# Reshaping a nanobody against a DUF503 protein

The target is a DUF503 domain-containing protein from Acidobacteriota. The site is a largely hydrophobic surface of beta strands, bordered by glutamates and a glycine-rich tail.

Target sequence: MTVGIYSFELHLPAARSLKDKRQVLRRLKDRLRAHHNVAVAETGEYQELWQRAALMVVSVADRREPLERLFEAVYREAQSHVPGQLIEGGIEYLDGADGGAGGWGEAWE

Starting nanobody: QVQLVESGGGLVQAGGSLRLSCAASGFDRGAQLVAWFRRAPGKEREFVAYIILPAGDTEYTDSVKGRFTISRDHAKNTVSLQMNSLRPEDTAVYYCAKFVVSRKRSSWYWGQGTRVTVSA

Here is the predicted structure of the unmutated complex.
Amino acid sequence: MTVGIYSFELHLPAARSLKDKRQVLRRLKDRLRAHHNVAVAETGEYQELWQRAALMVVSVADRREPLERLFEAVYREAQSHVPGQLIEGGIEYLDGADGGAGGWGEAWE
Amino acid sequence: QVQLVESGGGLVQAGGSLRLSCAASGFDRGAQLVAWFRRAPGKEREFVAYIILPAGDTEYTDSVKGRFTISRDHAKNTVSLQMNSLRPEDTAVYYCAKFVVSRKRSSWYWGQGTRVTVSA
Repeated sequence: MTVGIYSFELHLPAARSLKDKRQVLRRLKDRLRAHHNVAVAETGEYQELWQRAALMVVSVADRREPLERLFEAVYREAQSHVPGQLIEGGIEYLDGADGGAGGWGEAWE
Repeated sequence: QVQLVESGGGLVQAGGSLRLSCAASGFDRGAQLVAWFRRAPGKEREFVAYIILPAGDTEYTDSVKGRFTISRDHAKNTVSLQMNSLRPEDTAVYYCAKFVVSRKRSSWYWGQGTRVTVSA
């Protein structure tokens, strides 16, 4: 199984308070969780700013391809519900891939 | 800068329990994902469980659901994997991994692993 992490930022120029931001984020997170098999969390970097948020969307699948399709669908839904203010971050995978295997070689003997 | 150290591995009989711990050095104020992976002899590394901090959301691979629990130890700032009802097929090296979310520098950090052997 592979863990996929999709991160992105939101600019919320219409938010007038942290309460406004929380309400927008709560609606978005609830929609994403309802429509997709994902966990959604706000990262802490912008929690004190009402016009900016960073989100992390996490899921697991047997392969990367279903996760790629899932995160594309998440992106499209998020973009449609936060008009024009989504900044894509990227998709990262945690699996058995050799690219991140440096520093953990061991013998089973 | 970020270092992960696993502990708690050992030899245990089937049906027994072990508690693995993952200690991290270095601070991270943003969201982070901490996961356990394992590699059995002759097999590829596989996902076991994750926890998303600080929110606490968790997920498990199907074969360990109801037997393993991932949690944060607030007192020591560690992530633990409680493994109950252990089976011989749980025999593996268990690795802690941490993913730090950053707009430009998302990175994976891996521990060296801790060996778990479950005897019949």

All structures and effects on binding here come from computation, not experiment. Each round alters the best design so far, called the reference. Residues are numbered sequentially along each chain, not by an antibody scheme, and belong to the nanobody unless marked as the target's.

## Round 1: positions 33 and 35

With leucine 33 changed to serine and alanine 35 to aspartate, the design is predicted to fall far short of the reference. Leu33, in CDR1, rests against target Ile5 and Val58, while Ala35 has no steady partner. The variant cannot be reliably placed on the target, plausibly because polar groups suit this greasy patch poorly.

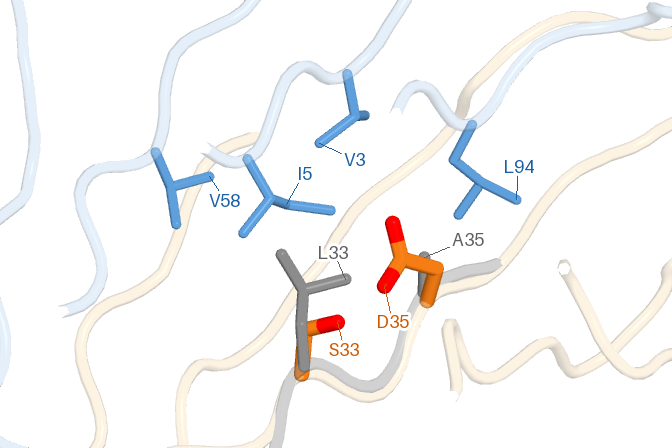
Leucine 33 to serine and alanine 35 to aspartate, overlaid on the earlier pose, with old side chains gray, new ones orange, and target Val3, Ile5, Val58 and Leu94 blue. Throughout, dashed lines are the polar contacts of just the one model drawn; the discussion ignores those that don't recur across predictions.

## Round 2: positions 57 and 103

Changing aspartate 57 to glutamate and arginine 103 to tyrosine is predicted to roughly preserve affinity. In CDR2, the longer Glu57 reaches a salt bridge with target Arg33. In CDR3, Tyr103 lies against target Glu45 and removes a like-charge pairing with target Arg52. Contacts with target Trp104 and Thr43 are lost elsewhere, perhaps cancelling these gains, and the reference stays.

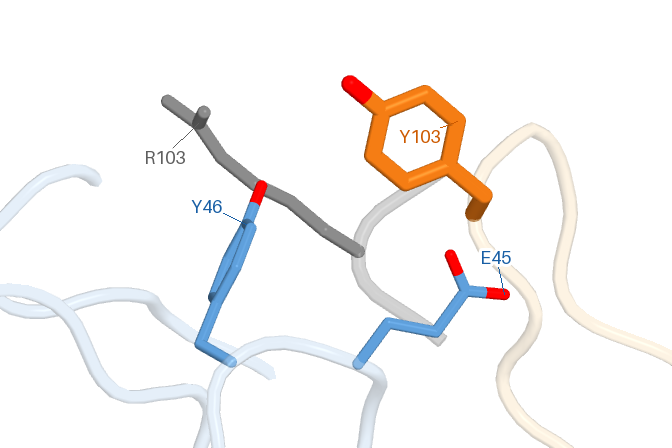
Arginine 103 to tyrosine near target Glu45 and Tyr46, with the old binder overlaid on the new pose.

## Round 3: positions 33 and 50

If leucine 33 changes to phenylalanine and tyrosine 50 to valine, the predicted verdict is severe impairment. Both original residues touch target Val58, and Tyr50, in CDR2, also covers target Val60. No dependable binding position emerges. The replacements are hydrophobic, which suggests that shape matters too.

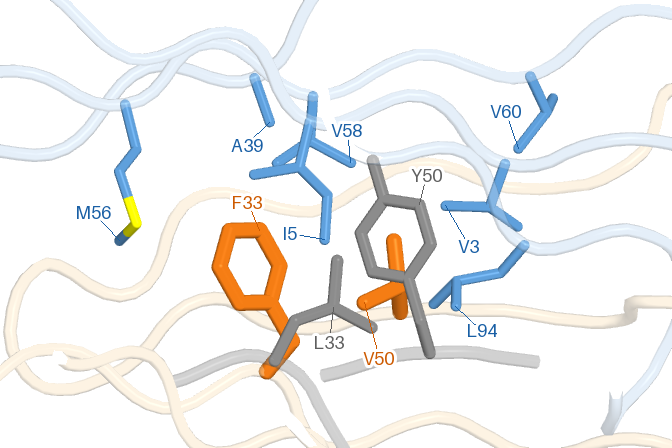
Leucine 33 to phenylalanine and tyrosine 50 to valine, with target Ile5, Val58 and Val60.

## Round 4: positions 33 and 108

For predicted binding, changing leucine 33 to isoleucine and tryptophan 108 to methionine is harmful. Trp108, in CDR3, spans target Ile5, Tyr93 and Leu94, sharing the first with Leu33. Reshaping both may loosen that packing, but the variant's placement is too uncertain to tell.

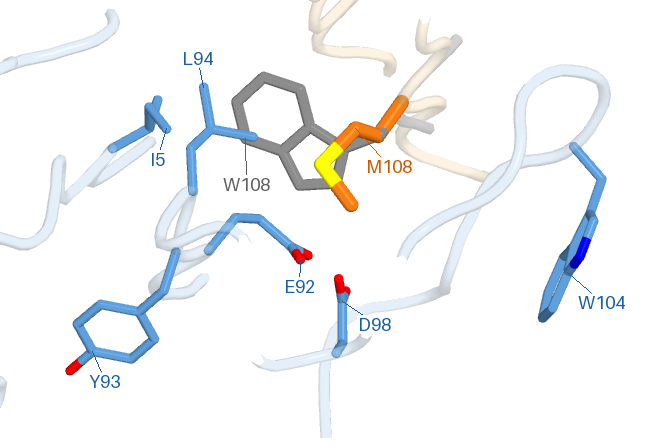
Tryptophan 108 to methionine, with target Ile5, Tyr93 and Leu94.

## Round 5: positions 31 and 99

With alanine 31 changed to leucine and phenylalanine 99 to serine, the design is expected to underperform the reference. Leu31 extends a CDR1 contact with target Thr43 to target Ala41 and Met56. In CDR3, however, Phe99's ring sits against target Ile5 and Glu92, whereas serine only grazes the isoleucine. The binder shifts, and the missing ring may outweigh even a new salt bridge from Arg103 to target Glu9.

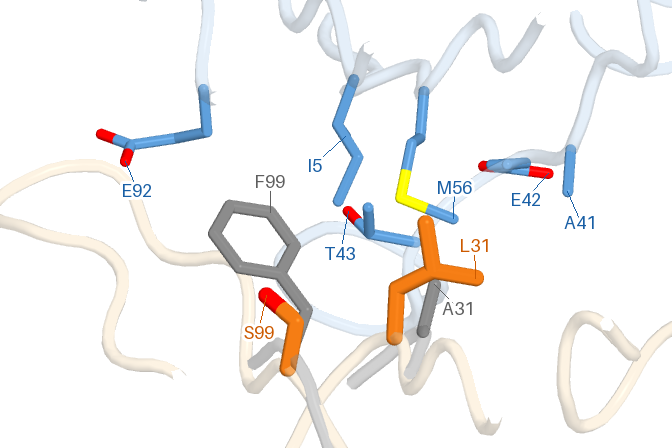
Alanine 31 to leucine and phenylalanine 99 to serine, with target Ile5, Thr43, Met56 and Glu92.

## Round 6: positions 33 and 52

Changing leucine 33 to tyrosine and isoleucine 52 to aspartate is predicted to reduce affinity sharply. Ile52, in CDR2, joins Leu33 around target Val58. The variant finds no clear seat, and a charge beside that valine would probably be costly to bury.

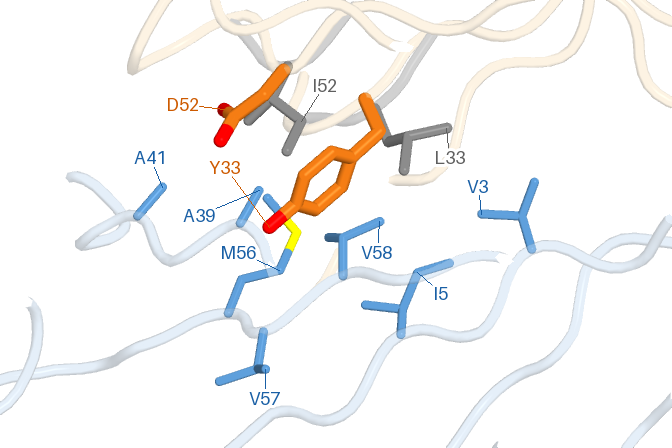
Leucine 33 to tyrosine and isoleucine 52 to aspartate, overlaid on the earlier pose near target Ile5, Met56 and Val58.

## Round 7: positions 31, 33, 50 and 108

If alanine 31 changes to leucine, leucine 33 to isoleucine, tyrosine 50 to arginine and tryptophan 108 to phenylalanine, computed binding is greatly impaired. The original residues cover a stretch including target Thr43, Ile5, Val58, Val60 and Leu94. Arginine seems a poor partner for the valines, but with no trustworthy complex, the blame cannot be divided.

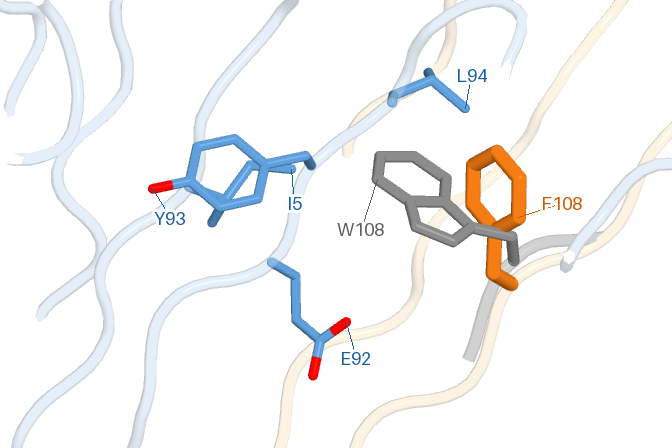
Tryptophan 108 to phenylalanine, overlaid on the earlier pose near target Ile5, Glu92, Tyr93 and Leu94.

## Round 8: positions 106 and 108

For predicted binding, changing serine 106 to arginine and tryptophan 108 to threonine is beneficial. Ser106 only brushes target Glu92, while the longer arginine lies against it and hydrogen bonds to the backbone of target Gly89. Thr108 keeps only the contact with target Leu94, so the large ring appears dispensable. Phe99 also gains target Met56. Both changes enter the reference.

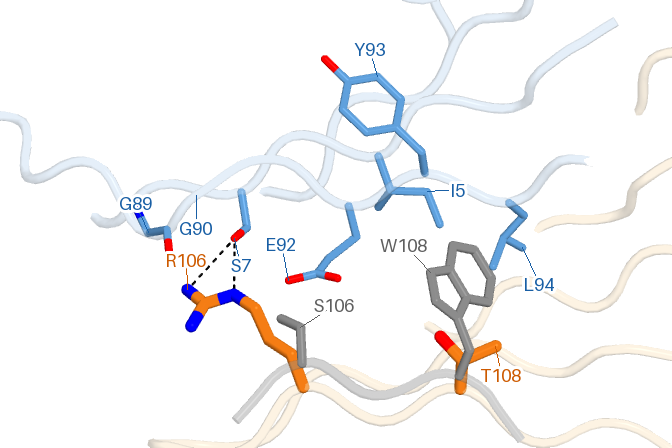
Tryptophan 108 to threonine and serine 106 to arginine, with target Gly89, Glu92 and Leu94.

## Round 9: positions 33 and 102

With leucine 33 changed to serine and serine 102 to leucine, the design is predicted to trail the reference badly. No convincing complex forms. Ser102, in CDR3, hardly meets target Glu45, so the likelier cause is losing Leu33's hold on target Ile5 and Val58.

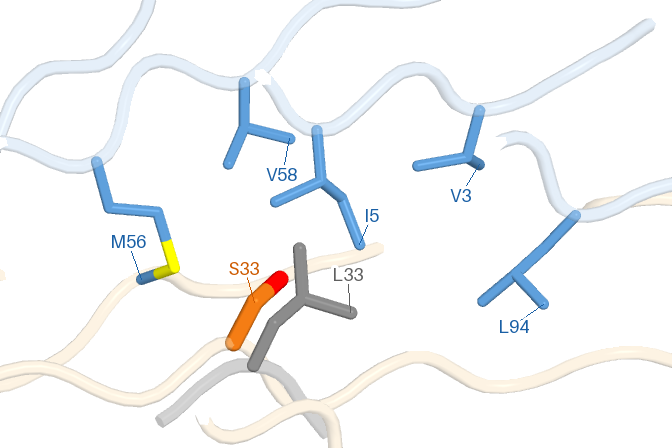
Leucine 33 to serine, with target Ile5, Met56 and Val58.

## Round 10: positions 33, 59, 99 and 101

Changing leucine 33 to tyrosine, glutamate 59 to phenylalanine, phenylalanine 99 to methionine and valine 101 to asparagine is predicted to weaken binding greatly. Glu59 and Val101 make only glancing contacts, but Leu33 and Phe99 both press on target Ile5. Disturbing that pair may explain why the variant has no well-defined placement.

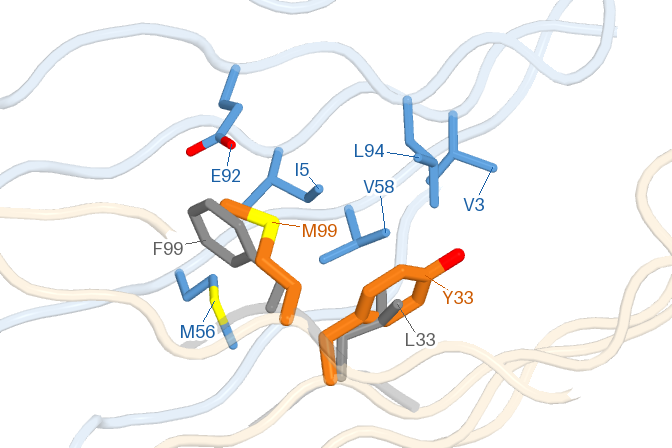
Leucine 33 to tyrosine and phenylalanine 99 to methionine, with target Ile5, Met56, Val58 and Glu92.

## Round 11: positions 33, 52, 59 and 102

If leucine 33 changes to phenylalanine, isoleucine 52 to histidine, glutamate 59 to serine and serine 102 to glutamate, the expected verdict is major impairment. The binding geometry is unresolved. Flat rings may fit target Val58 less well than Leu33 and Ile52 do, and Glu102 could repel target Glu45.

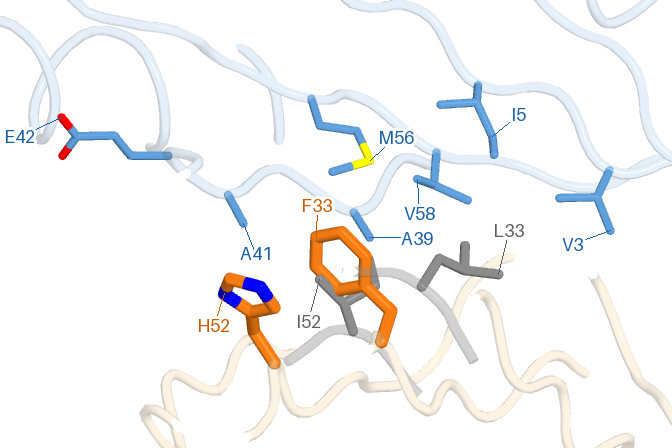
Leucine 33 to phenylalanine and isoleucine 52 to histidine, with target Ile5, Met56 and Val58.

## Round 12: positions 33 and 99

For modelled binding, changing leucine 33 to arginine and phenylalanine 99 to leucine is very harmful. The original pair covers target Ile5, Met56 and Val58, whose side chains offer nothing to balance a buried charge. That reason is an inference, since the variant cannot be positioned with confidence.

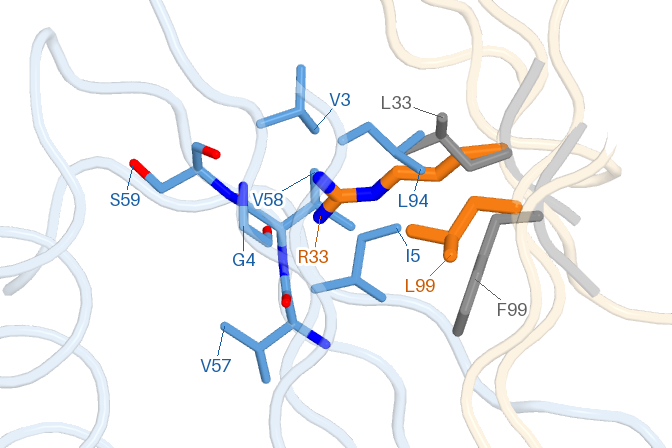
Leucine 33 to arginine and phenylalanine 99 to leucine, overlaid on the earlier pose near target Val3, Ile5 and Val58.

## Round 13: positions 103 and 106

With arginine 103 changed to asparagine and arginine 106 to serine, the design is predicted to roughly match the reference, which stays. Asn103 gives up packing and a backbone hydrogen bond with target Glu45, while Ser106 bonds to target Glu92 in place of target Gly89. This hints that round 8 owed more to position 108, though no variant isolates that change.

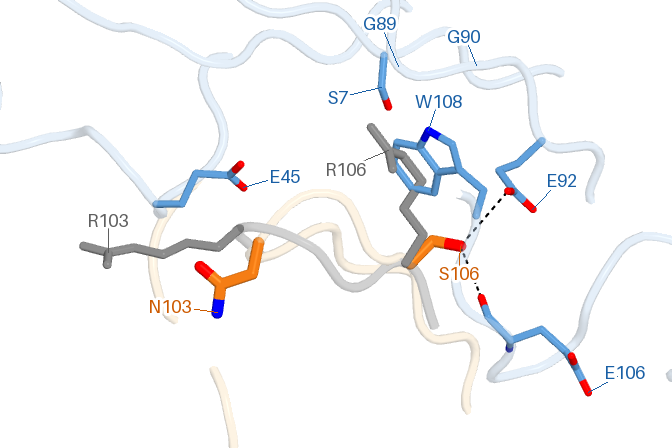
Arginine 106 to serine and arginine 103 to asparagine, with target Glu45, Gly89 and Glu92.

## Round 14: positions 31 and 59

Changing alanine 31 to lysine and glutamate 59 to isoleucine is predicted to cut affinity steeply. Ala31 sits against target Thr43, and Glu59, in CDR2, skims target Val60. Lysine may be hard to accommodate, but these modest contacts do not explain why the variant lacks a reliable binding position.

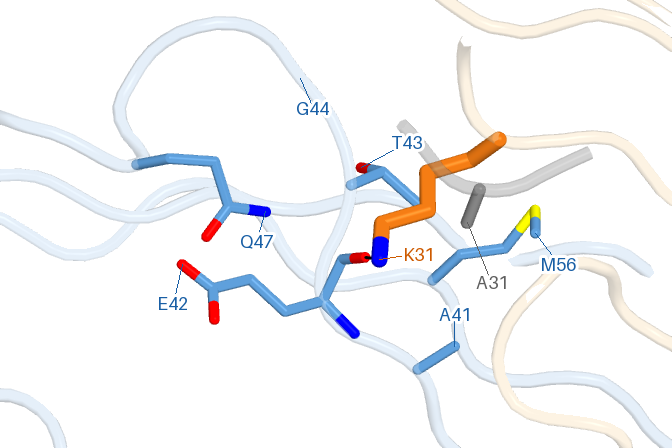
Alanine 31 to lysine, with target Glu42, Thr43 and Met56.

## Round 15: positions 31 and 106

If alanine 31 changes to serine and arginine 106 to threonine, the predicted verdict is essentially no change. Ser31 trades packing on target Thr43 for hydrogen bonding to the backbone of target Glu42. Thr106 bonds to target Glu92 instead of target Gly89. Such bonds may do little more than replace those made with water, and the reference is kept.

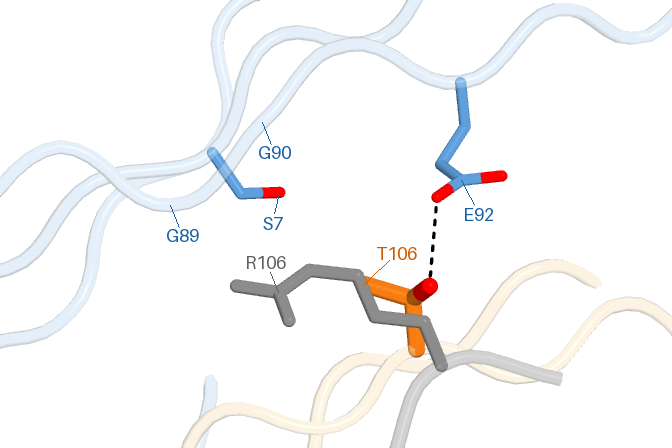
Arginine 106 to threonine, with target Ser7, Gly89 and Glu92.

## Round 16: positions 54 and 101

For computed binding, changing proline 54 to serine and valine 101 to methionine is beneficial. Val101 scarcely reaches target Thr43 and Met56. The longer, flexible methionine settles against both, along with target Ser7, Ala54 and Leu55. In CDR2, Pro54 has no steady partner and Ser54 only grazes target Ala41 and Glu42, so methionine is the likelier contributor. Both changes carry forward, although Leu33 loses touch with target Ile5 and Arg106 loses its bond to target Gly89.

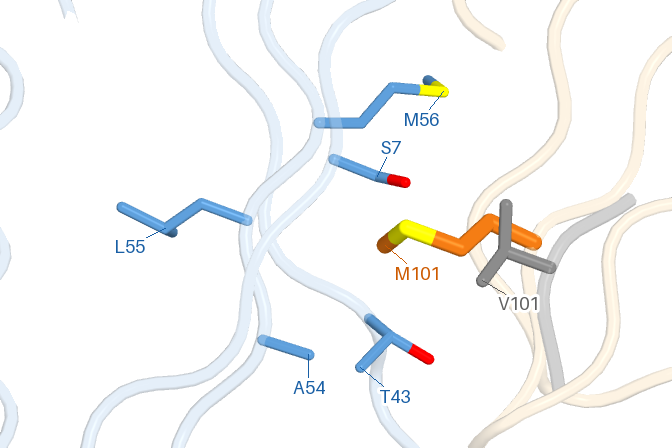
Valine 101 to methionine, with target Ser7, Thr43, Ala54, Leu55 and Met56.

## Round 17: positions 28 and 106

With aspartate 28 changed to histidine and arginine 106 to tyrosine, the design is predicted to fall far below the reference. His28 removes a CDR1 negative charge near target Glu45 but finds no partner. Tyr106 swaps arginine's hydrogen bond to target Ser7 for bonding and packing with target Glu92. Meanwhile Met101 loses target Ala54 and Leu55, so the ring may unsettle the loop, though the contacts hardly account for so large a drop.

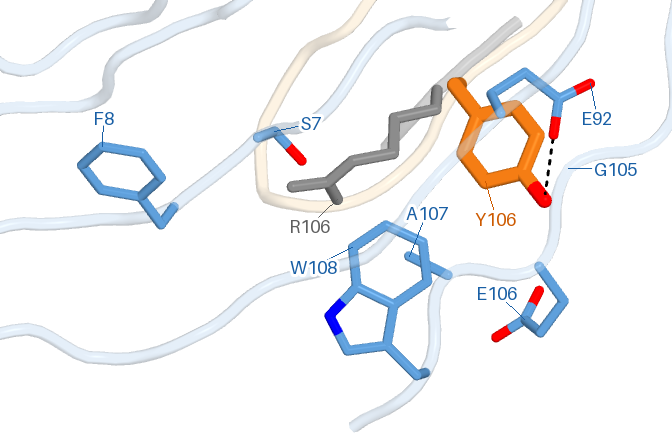
Arginine 106 to tyrosine, with target Ser7 and Glu92.

## Round 18: positions 102, 104, 107 and 108

Changing serine 102 to asparagine, lysine 104 to arginine, serine 107 to phenylalanine and threonine 108 to histidine is predicted to enhance affinity. His108 keeps threonine's contact with target Leu94 and adds hydrogen bonds to target Glu92 and the backbone of target Gly102. Arg104 forms a salt bridge with target Glu109, where lysine has no steady contact. Asn102 and Phe107 touch the target only lightly.

The binder also shifts: Gln32 takes over target Thr43 and Met56 from Ala31, and Leu33 regains target Ile5. The new polar contacts plausibly help, but no single change can claim the gain. All four are kept.

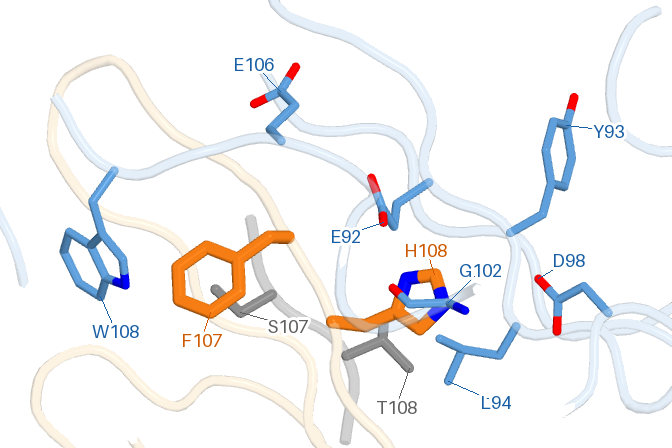
Threonine 108 to histidine and serine 107 to phenylalanine, with target Glu92, Leu94 and Gly102.

## What this target wants

The round 18 design is the best overall, with a confidently modelled interface and far better predicted binding than the start. It carries Arg106 from round 8, Ser54 and Met101 from round 16, and Asn102, Arg104, Phe107 and His108 from round 18.

Final nanobody: QVQLVESGGGLVQAGGSLRLSCAASGFDRGAQLVAWFRRAPGKEREFVAYIILSAGDTEYTDSVKGRFTISRDHAKNTVSLQMNSLRPEDTAVYYCAKFVMNRRRRFHYWGQGTRVTVSA

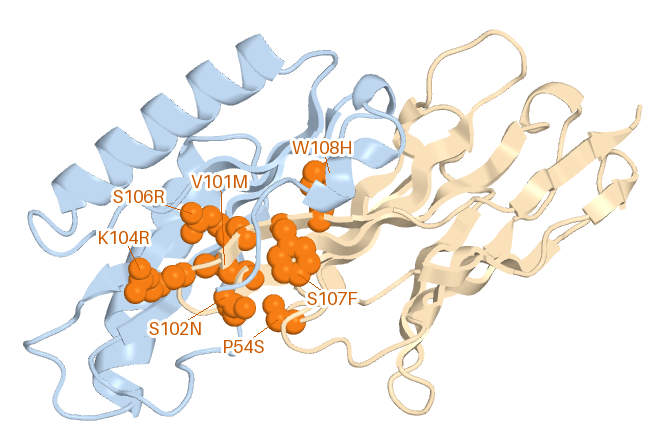
The whole final complex, with the target pale blue, the binder pale orange and side chains that differ from the start as orange spheres.

The predictions favor an intact hydrophobic center. Leu33, Tyr50, Ile52 and Phe99 cover target Val3, Ile5, Met56, Val58 and Val60, supported by framework Phe37 and Phe47. Leucine looks especially well suited to position 33: every variant replacing it fares worse, even with isoleucine, although it is never changed alone.

Around that center, the predicted gains all involve CDR3. They favor a long, flexible hydrophobic side chain at 101, arginine at 104 facing the target's acidic end, and a polar residue smaller than tryptophan at 108 that still meets target Leu94. Position 103 appears tolerant, and 106 seems to accept arginine, serine or threonine.

The same predictions argue against charges on the hydrophobic patch, shrinking Tyr50 or Phe99, and, more tentatively, lysine at 31 or tyrosine at 106. An extra salt bridge or hydrogen bond does not guarantee better predicted binding, and appears to help only while the central packing holds.